The target is the transcriptional activator of the cad operon from Vibrio ishigakensis, or a domain of it: MKNQKVQFRIDEWLFVPYEDKFILHGETIVIDNRLSKLFHFLCENPDIVFSRDELINEVWNGSILSDQVITQAIFELRKILKQHGNHPYGYIVTVPKRGYKLDATVERIIEPAKGLLRVSSKKKSSSNC

The starting design was a 63-residue minibinder: SDKELIDEAIYELKKGEDVFDVFERFFNKLPKYKKLFFEYMEDQDEDDKDILISFLKKIRKEQ

The predicted pose of the binder on its target:
Amino acid sequence: MKNQKVQFRIDEWLFVPYEDKFILHGETIVIDNRLSKLFHFLCENPDIVFSRDELINEVWNGSILSDQVITQAIFELRKILKQHGNHPYGYIVTVPKRGYKLDATVERIIEPAKGLLRVSSKKKSSSNC
Amino acid sequence: SDKELIDEAIYELKKGEDVFDVFERFFNKLPKYKKLFFEYMEDQDEDDKDILISFLKKIRKEQ
Repeated sequence: MKNQKVQFRIDEWLFVPYEDKFILHGETIVIDNRLSKLFHFLCENPDIVFSRDELINEVWNGSILSDQVITQAIFELRKILKQHGNHPYGYIVTVPKRGYKLDATVERIIEPAKGLLRVSSKKKSSSNC
Repeated sequence: SDKELIDEAIYELKKGEDVFDVFERFFNKLPKYKKLFFEYMEDQDEDDKDILISFLKKIRKEQ
């Protein structure tokens, strides 16, 4: 059973969270599911600052992980986004003492089960969840 | 030695090498500092390159 596929466009990047991958200039970059879940959450909530505890709760259902796991995941996402693209910061911003946010214009692409693709603007949390 | 590897990493960063390339080279050789680096990173509000240089200088003093 296929659910509605969601993808995200940031500049030249296409992020396909349900397949744990980025696409950039026609090349596919497969990433760890842990990183994919984290980036998916950030893409659904651009420009919103989340603390480490909030990310643990929202992304991994409250599983207790060390702060090192979150910090490392953020660093590895930045590495992928910066090294494969040309963005100087890797889009993810550390807000001191508060947490992290995705500083990017995110284009949410929804593929309905049948029919035409639709592009939705970034928004705060969706009321359709 | 640790001192030589730390000095080399600092030099590479100041010369303008990519922070993530230096990160990979350094922590592959000295993995014992990797957890300490991410702990150090938590309170920093600078870009990744400046944080890594600052961390490397910190552990260099401890040698």

The site lay mainly on a target helix carrying Asp67, Gln68, Thr71, Gln72, Phe75, Glu76, Arg78, Lys79, Lys82 and Gln83, with Arg52 and the loop residues Pro96 and Lys97 nearby. The binder's Phe20 and Phe23 (helix 2), Phe37, Phe38 and Met41 (helix 3) and Asp48 (helix 4) all packed against target Phe75. Binder Glu24 and Asp48 also formed salt bridges with target Lys79 and Arg78, respectively.

All structures and outcomes here came from a prediction model and its interface score, and none was confirmed by experiment. Each trial introduced substitutions into the best design so far, called the reference.

The first trial was F20N+E42L. Binder Phe20 had lain against target Phe75, Arg78, Lys79, Lys82 and Gln83, while binder Glu42 touched target Arg52 and made a backbone hydrogen bond with it. The variant was inferior by the score, and no reliable binding pose emerged. A small polar asparagine probably could not cover the surface that the ring had, although the leucine may have contributed.

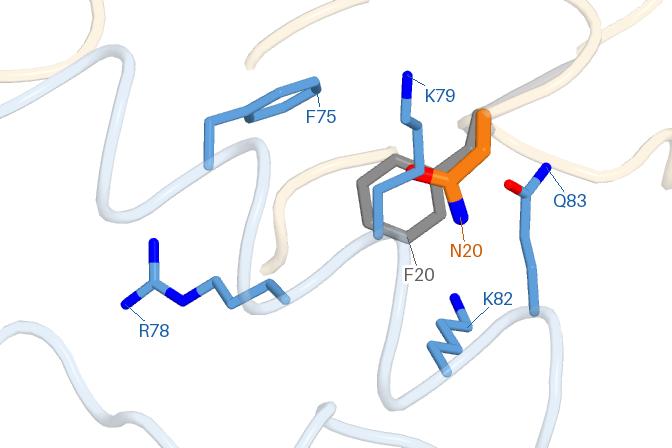
F20N overlaid on the earlier pose near target Phe75, Arg78, Lys79, Lys82 and Gln83, with the old side chain gray, the new one orange and target residues blue. In every panel, a dashed line is a polar contact in that particular model; a bond that most other predictions lack is treated as absent in the text.

The second trial, F20Y+E39A, changed the same ring along with binder Glu39, which had no steady target contact. This pair was predicted to improve binding and became the reference. Tyr20 kept all of the phenylalanine's partners, Ala39 stayed clear of the target, and binder Asp45 gained a hydrogen bond to the backbone of target Lys97. Tyrosine plausibly suits a patch where aromatic surface meets polar groups, but alanine's preference for helices could also have helped.

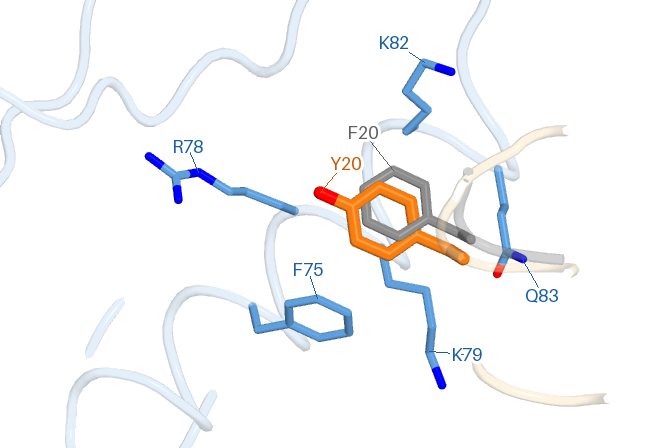
F20Y beside target Phe75, Arg78, Lys79, Lys82 and Gln83.

Next came F37Y+E42P. Binder Phe37 rested on target Phe75, and in this reference binder Glu42 formed a salt bridge with target Arg52 and a hydrogen bond with Thr71. The result was expected to be a weaker binder. It could not be placed on the target with confidence. Proline lacks the amide hydrogen that a helix needs and may have distorted helix 3, while the added hydroxyl at 37 may have fitted poorly among nonpolar neighbours.

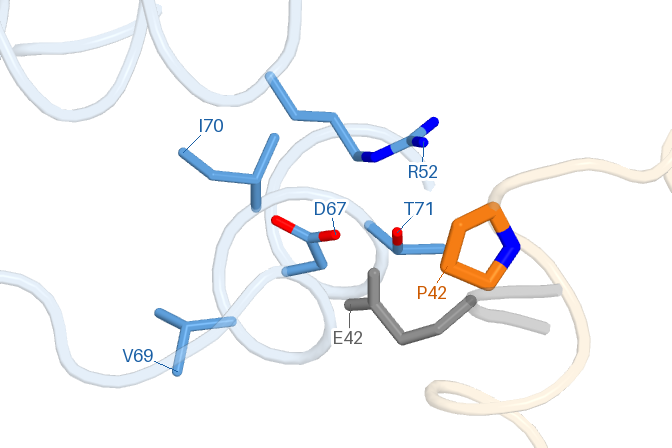
E42P near target Arg52, Asp67 and Thr71.

In D21Y+F23L, the binder gave up Asp21, which hydrogen-bonded to target Gln83, and Phe23, which packed on target Phe75. The change was predicted to be harmful, and the pose became uncertain. Leucine may have been a poor replacement for a flat ring against Phe75, or tyrosine too bulky for position 21.

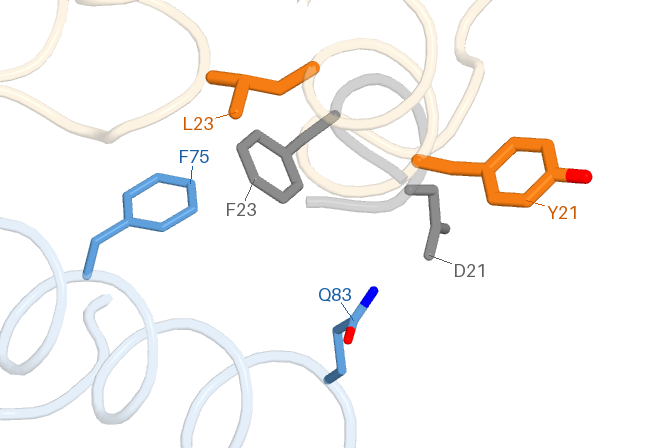
F23L and D21Y with target Phe75 and Gln83.

The fifth trial, D21K+D45E, again replaced the binder's Asp21, together with loop residue Asp45, which touched target Pro96 and bonded to the Lys97 backbone. These substitutions were predicted to be harmless but no advance, so the reference stayed. Lys21 only grazed Gln83, and Glu45 kept the Pro96 contact without the hydrogen bond. Neither bond seemed essential, unless opposing effects had cancelled.

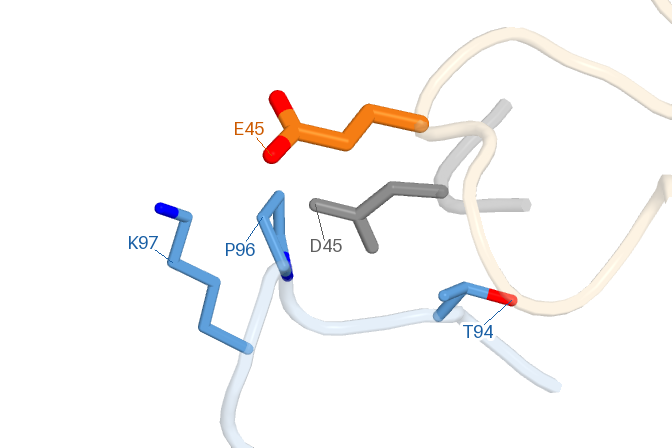
D45E beside target Thr94, Pro96 and Lys97.

The sixth trial was F23Y+E24D+K35N+E42A. Binder Phe23 packed on target Phe75, Glu24 paired with target Lys79, Lys35 had no regular partner, and Glu42 engaged target Arg52 and Thr71. The variant was far superior by the score, and all four substitutions were carried forward. Tyr23 now reached Lys79 as well as Phe75, and Asp24 kept the salt bridge while adding a hydrogen bond to Gln83. Asn35 made a backbone hydrogen bond with target Gln68. Ala42 made one with Arg52 and packed against Asp67. Shorter side chains may have let the helices settle more snugly, and removing Glu42 may have eased repulsion from Asp67, but no single substitution could be credited.

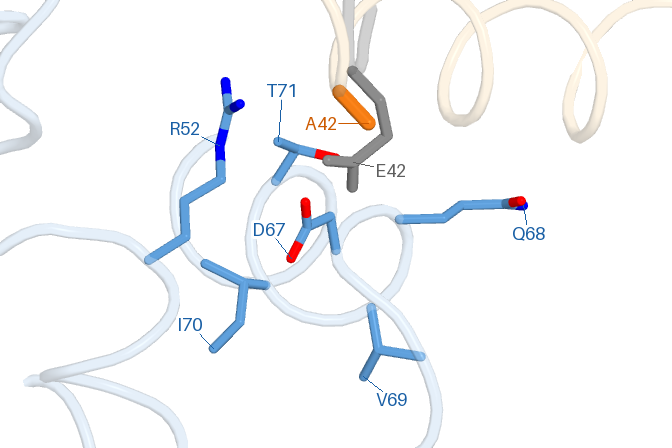
E42A among target Arg52, Asp67, Gln68 and Thr71.

N35Y+F37P+F38H+A42I altered four positions in the binder's helix 3. Asn35 had bonded to target Gln68, Phe37 touched Phe75, Phe38 lay across Gln68, Gln72 and Phe75, and Ala42 met Arg52 and Asp67. Binding was predicted to be severely impaired, and no dependable pose remained. A proline within the helix and the loss of two phenylalanines were likely causes, though the larger residues at 35 and 42 could have added crowding.

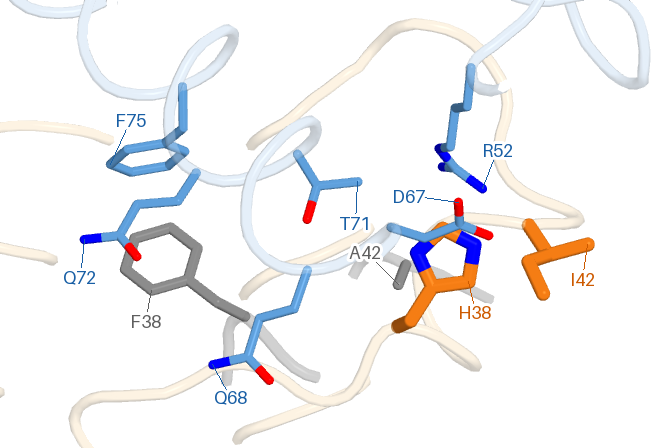
F38H and A42I overlaid on the earlier pose, with target Arg52, Asp67, Gln68, Thr71, Gln72 and Phe75.

The eighth trial, A42T+D45I, put branched side chains in place of binder Ala42, next to target Arg52 and Asp67, and binder Asp45, next to target Pro96 and Lys97. The score judged it inferior. Thr42 retained the alanine's contacts, touched Gln68 and hydrogen-bonded to Thr71. Ile45 packed on target Arg52, Thr94 and Gly99 instead of its former partners, and the bond between binder Asn35 and Gln68 disappeared. The new contacts apparently did not repay those lost, perhaps because the branched residues shifted helix 3.

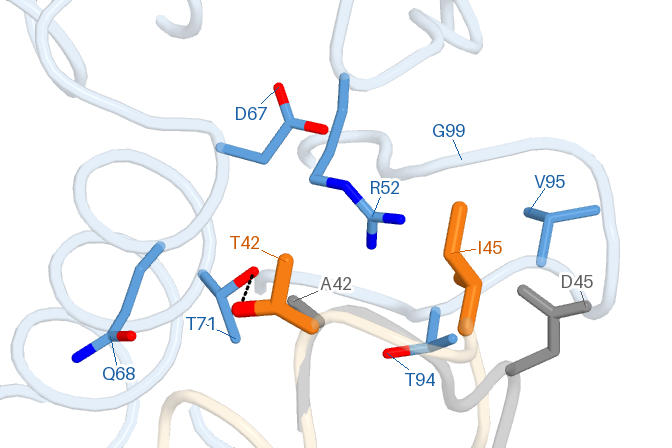
D45I and A42T with target Arg52, Asp67, Gln68, Thr71, Thr94 and Gly99.

Y20W+D43E enlarged binder Tyr20, which spanned the target from Phe75 to Gln83, and lengthened binder Asp43, which made no lasting contact. A much weaker binder was expected from this pair. The model found no convincing pose. Since the change at 43 was conservative, the likelier explanation was that tryptophan's double ring did not fit where phenylalanine and tyrosine had.

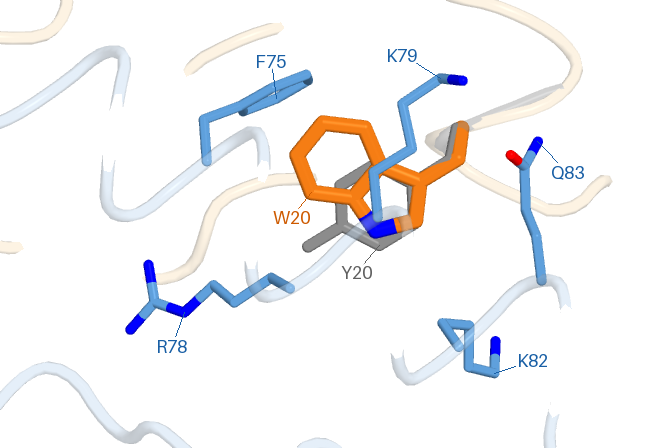
Y20W overlaid on the earlier pose, beside target Phe75, Arg78, Lys79, Lys82 and Gln83.

The tenth trial was Y23M+F38Y. Binder Tyr23 lay on target Phe75 and Lys79, and binder Phe38 on target Gln68, Gln72 and Phe75. The pair was predicted to be very harmful and left the binding mode unresolved. Methionine, like leucine earlier, removed the ring at 23, which may have loosened the packing around Phe75. There may also have been no room for a hydroxyl at 38.

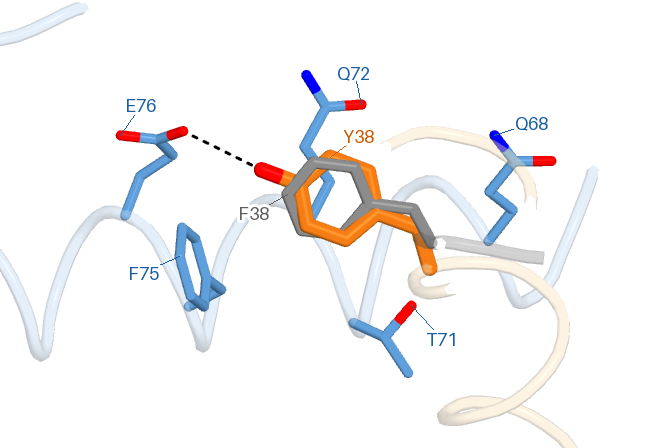
F38Y with target Gln68, Thr71, Gln72, Phe75 and Glu76.

F37H+D43L replaced binder Phe37, a partner of target Phe75, and binder Asp43, which had no steady partner. This variant was far inferior by the score. Its position on the target was uncertain. Histidine is smaller and more polar than phenylalanine and probably weakened the nonpolar cluster, although an effect of losing Asp43 could not be excluded.

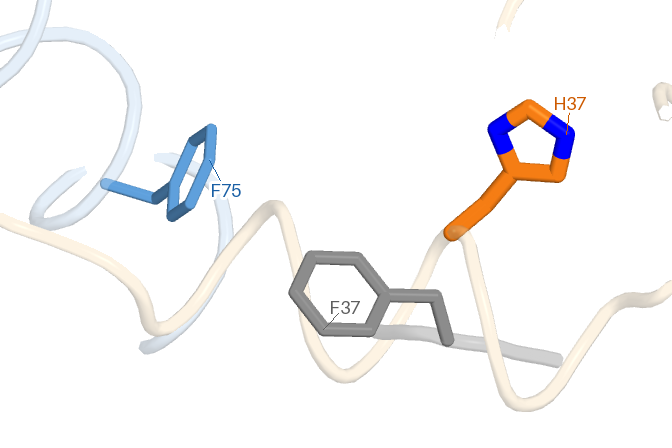
F37H overlaid on the earlier pose, next to target Phe75.

The twelfth trial, D24S+D48A, removed two of the binder's carboxylates. Asp24 had engaged target Lys79 and Gln83, and Asp48 had paired with target Arg78 while touching Phe75. The substitutions were predicted to impair binding greatly. Ser24 and Ala48 made only faint contact, and both salt bridges were gone. Binder Tyr20 and Asp21 also lost their hold on Gln83, though binder Tyr23 gained a hydrogen bond to target Glu76. The two acids probably anchored the binder to this positively charged face, but their separate contributions were unknown.

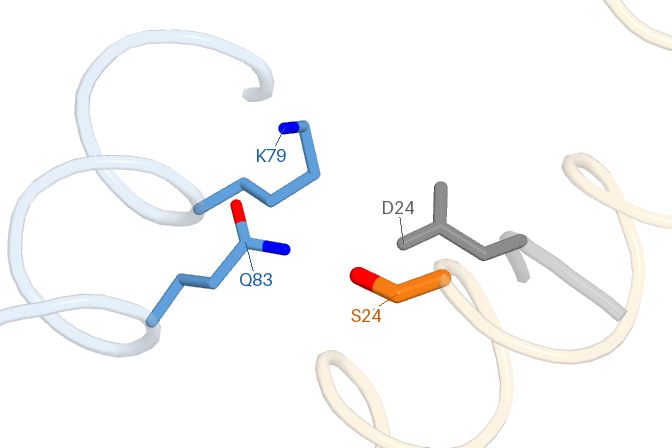
D24S with target Lys79 and Gln83.

K14E+D45E combined a change at binder Lys14, in helix 1 and without steady target contact, with one at binder Asp45, which touched target Pro96 and bonded to the Lys97 backbone. It was predicted to be helpful and became the reference. Glu45 preserved both interactions and also packed on Lys97, while Glu14 stayed out of the interface. The longer acid may have reached the loop better, and the added negative charge may have complemented the basic site. D45E had brought no gain when paired with D21K in an earlier reference, so any benefit from it probably depended on context.

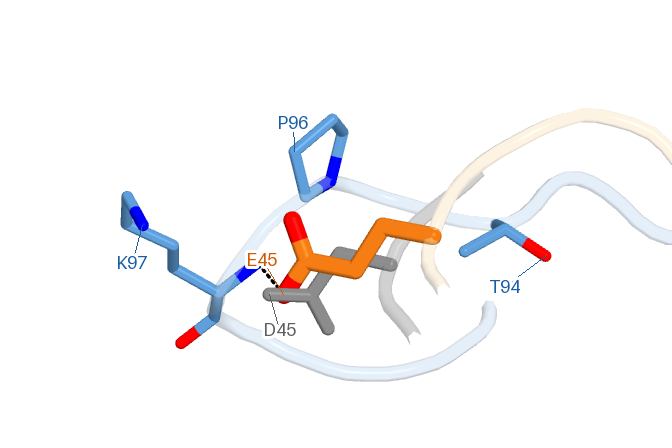
D45E against target Thr94, Pro96 and Lys97.

In F37H+F38H, both binder rings had packed on target Phe75, with Phe38 also touching Gln68 and Gln72. The variant was expected to be a far weaker binder. His37 still met Phe75, but His38 retained only the glutamines. Binder Asn35, Met41 and Glu45 lost contacts with target Gln68, Thr71 and Pro96, respectively, while binder Ala42 newly touched Gln68 and Gln44 made a backbone hydrogen bond with Arg52. Helix 3 seemed to have shifted, suggesting that this pair needed hydrophobic character as well as flat rings.

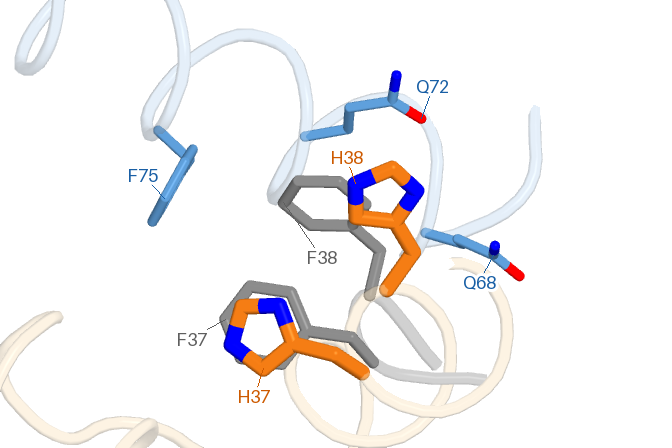
F38H and F37H with target Gln68, Gln72 and Phe75.

The fifteenth trial was Y20M+D21E+Y23M+F38I. The three binder rings all touched target Phe75, and both Tyr20, through a backbone bond, and Asp21 hydrogen-bonded to target Gln83. By the score, the result was greatly inferior. No trustworthy pose was obtained. Methionine and isoleucine are hydrophobic, but they probably could not reproduce the broad surfaces of the rings.

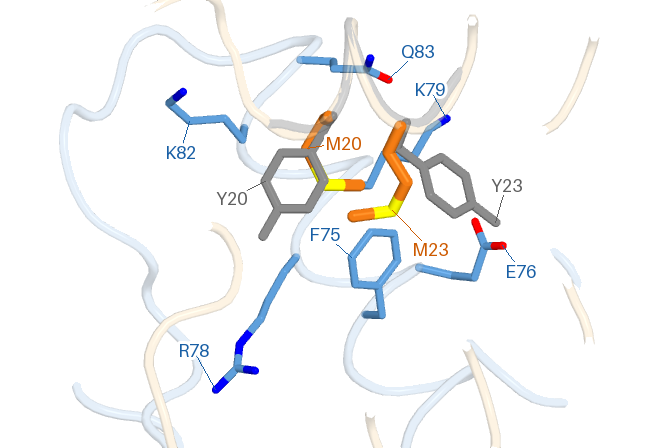
Y20M and Y23M overlaid on the earlier pose, with target Phe75, Glu76, Arg78, Lys79, Lys82 and Gln83.

Y20D+D21H changed binder Tyr20, which covered target Phe75 and the adjoining basic residues, and binder Asp21, which bonded to target Gln83. The prediction was that binding would be badly impaired, and the model did not settle on a pose. Although aspartate might seem to suit Arg78, Lys79 and Lys82, position 20 apparently needed to pack against their long hydrocarbon portions more than it needed charge. The part played by His21 was not isolated.

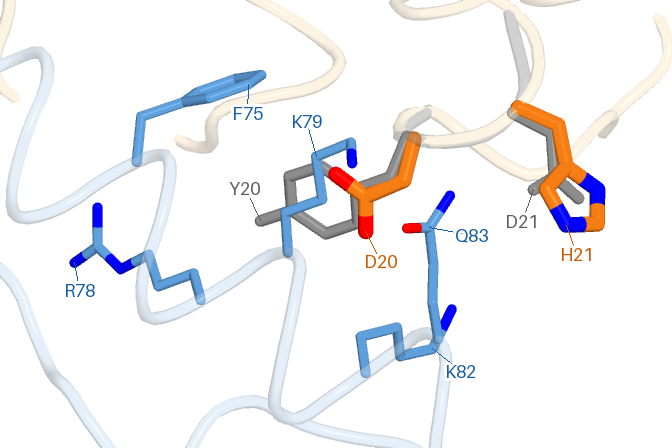
Y20D and D21H overlaid on the earlier pose, near target Phe75, Arg78, Lys79, Lys82 and Gln83.

L36A+E46G involved binder Leu36 in helix 3 and binder Glu46 in the following loop, neither of which touched the target consistently. The variant was expected to be a stronger binder and was adopted as the reference. The new residues made no steady contacts either, and binder Glu45 stopped packing on target Lys97. The contacts did not explain the gain, though glycine may have allowed a more favorable turn in the loop.

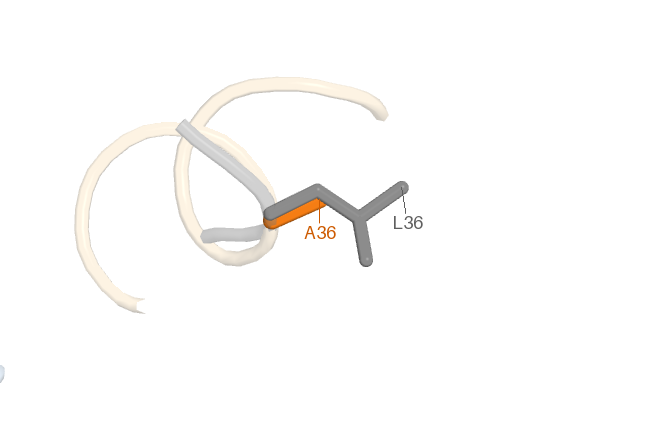
L36A, with no target residue close enough to be drawn.

The eighteenth trial was F38S+M41N. Binder Phe38 covered target Gln68, Gln72 and Phe75, and binder Met41 packed on target Thr71 and Phe75. This change was predicted to be strongly harmful. No credible pose was found, probably because two smaller polar residues stripped away much of the hydrophobic surface of helix 3.

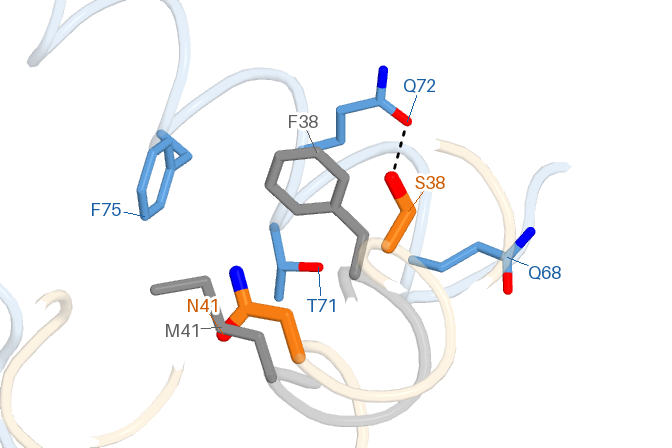
F38S and M41N with target Gln68, Thr71, Gln72 and Phe75.

The best design overall was therefore the reference established by L36A+E46G: SDKELIDEAIYELEKGEDVYDVYDRFFNKLPKYKNAFFAYMADQEGDDKDILISFLKKIRKEQ

It carried K14E+F20Y+F23Y+E24D+K35N+L36A+E39A+E42A+D45E+E46G. It was far superior to the starting design by the score, and its interface was predicted with confidence.

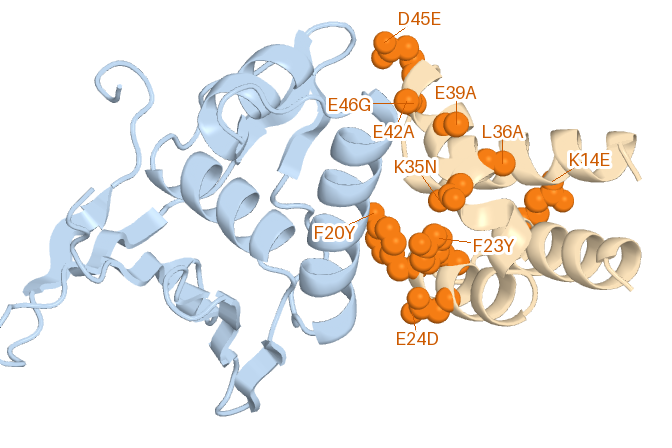
The final complex, with the target pale blue, the binder pale orange and the side chains that differ from the start as orange spheres.

For this target, the predictions favored a binder that surrounds Phe75 with aromatic and hydrophobic side chains: tyrosine at binder positions 20 and 23, phenylalanine at 37 and 38, and methionine at 41. Around that core they favored acids facing the target's basic residues, with binder Asp24 against Lys79, Asp48 against Arg78 and, in the final model, Asp18 against Lys82. Compact residues suited the other end of the site, where binder Asn35 met target Gln68 and binder Ala42 met target Arg52 and Asp67. Positions 21 and 45 appeared more tolerant, although the best design kept acids at both.

The predictions argued against aliphatic or small polar replacements for the core rings, tryptophan at 20, tyrosine or histidine at 37 and 38, proline or branched residues at 42, proline at 37, and removal of the acids at 24 and 48 together. Because every trial combined substitutions, these preferences remain inferences, best supported where several variants at a position agreed.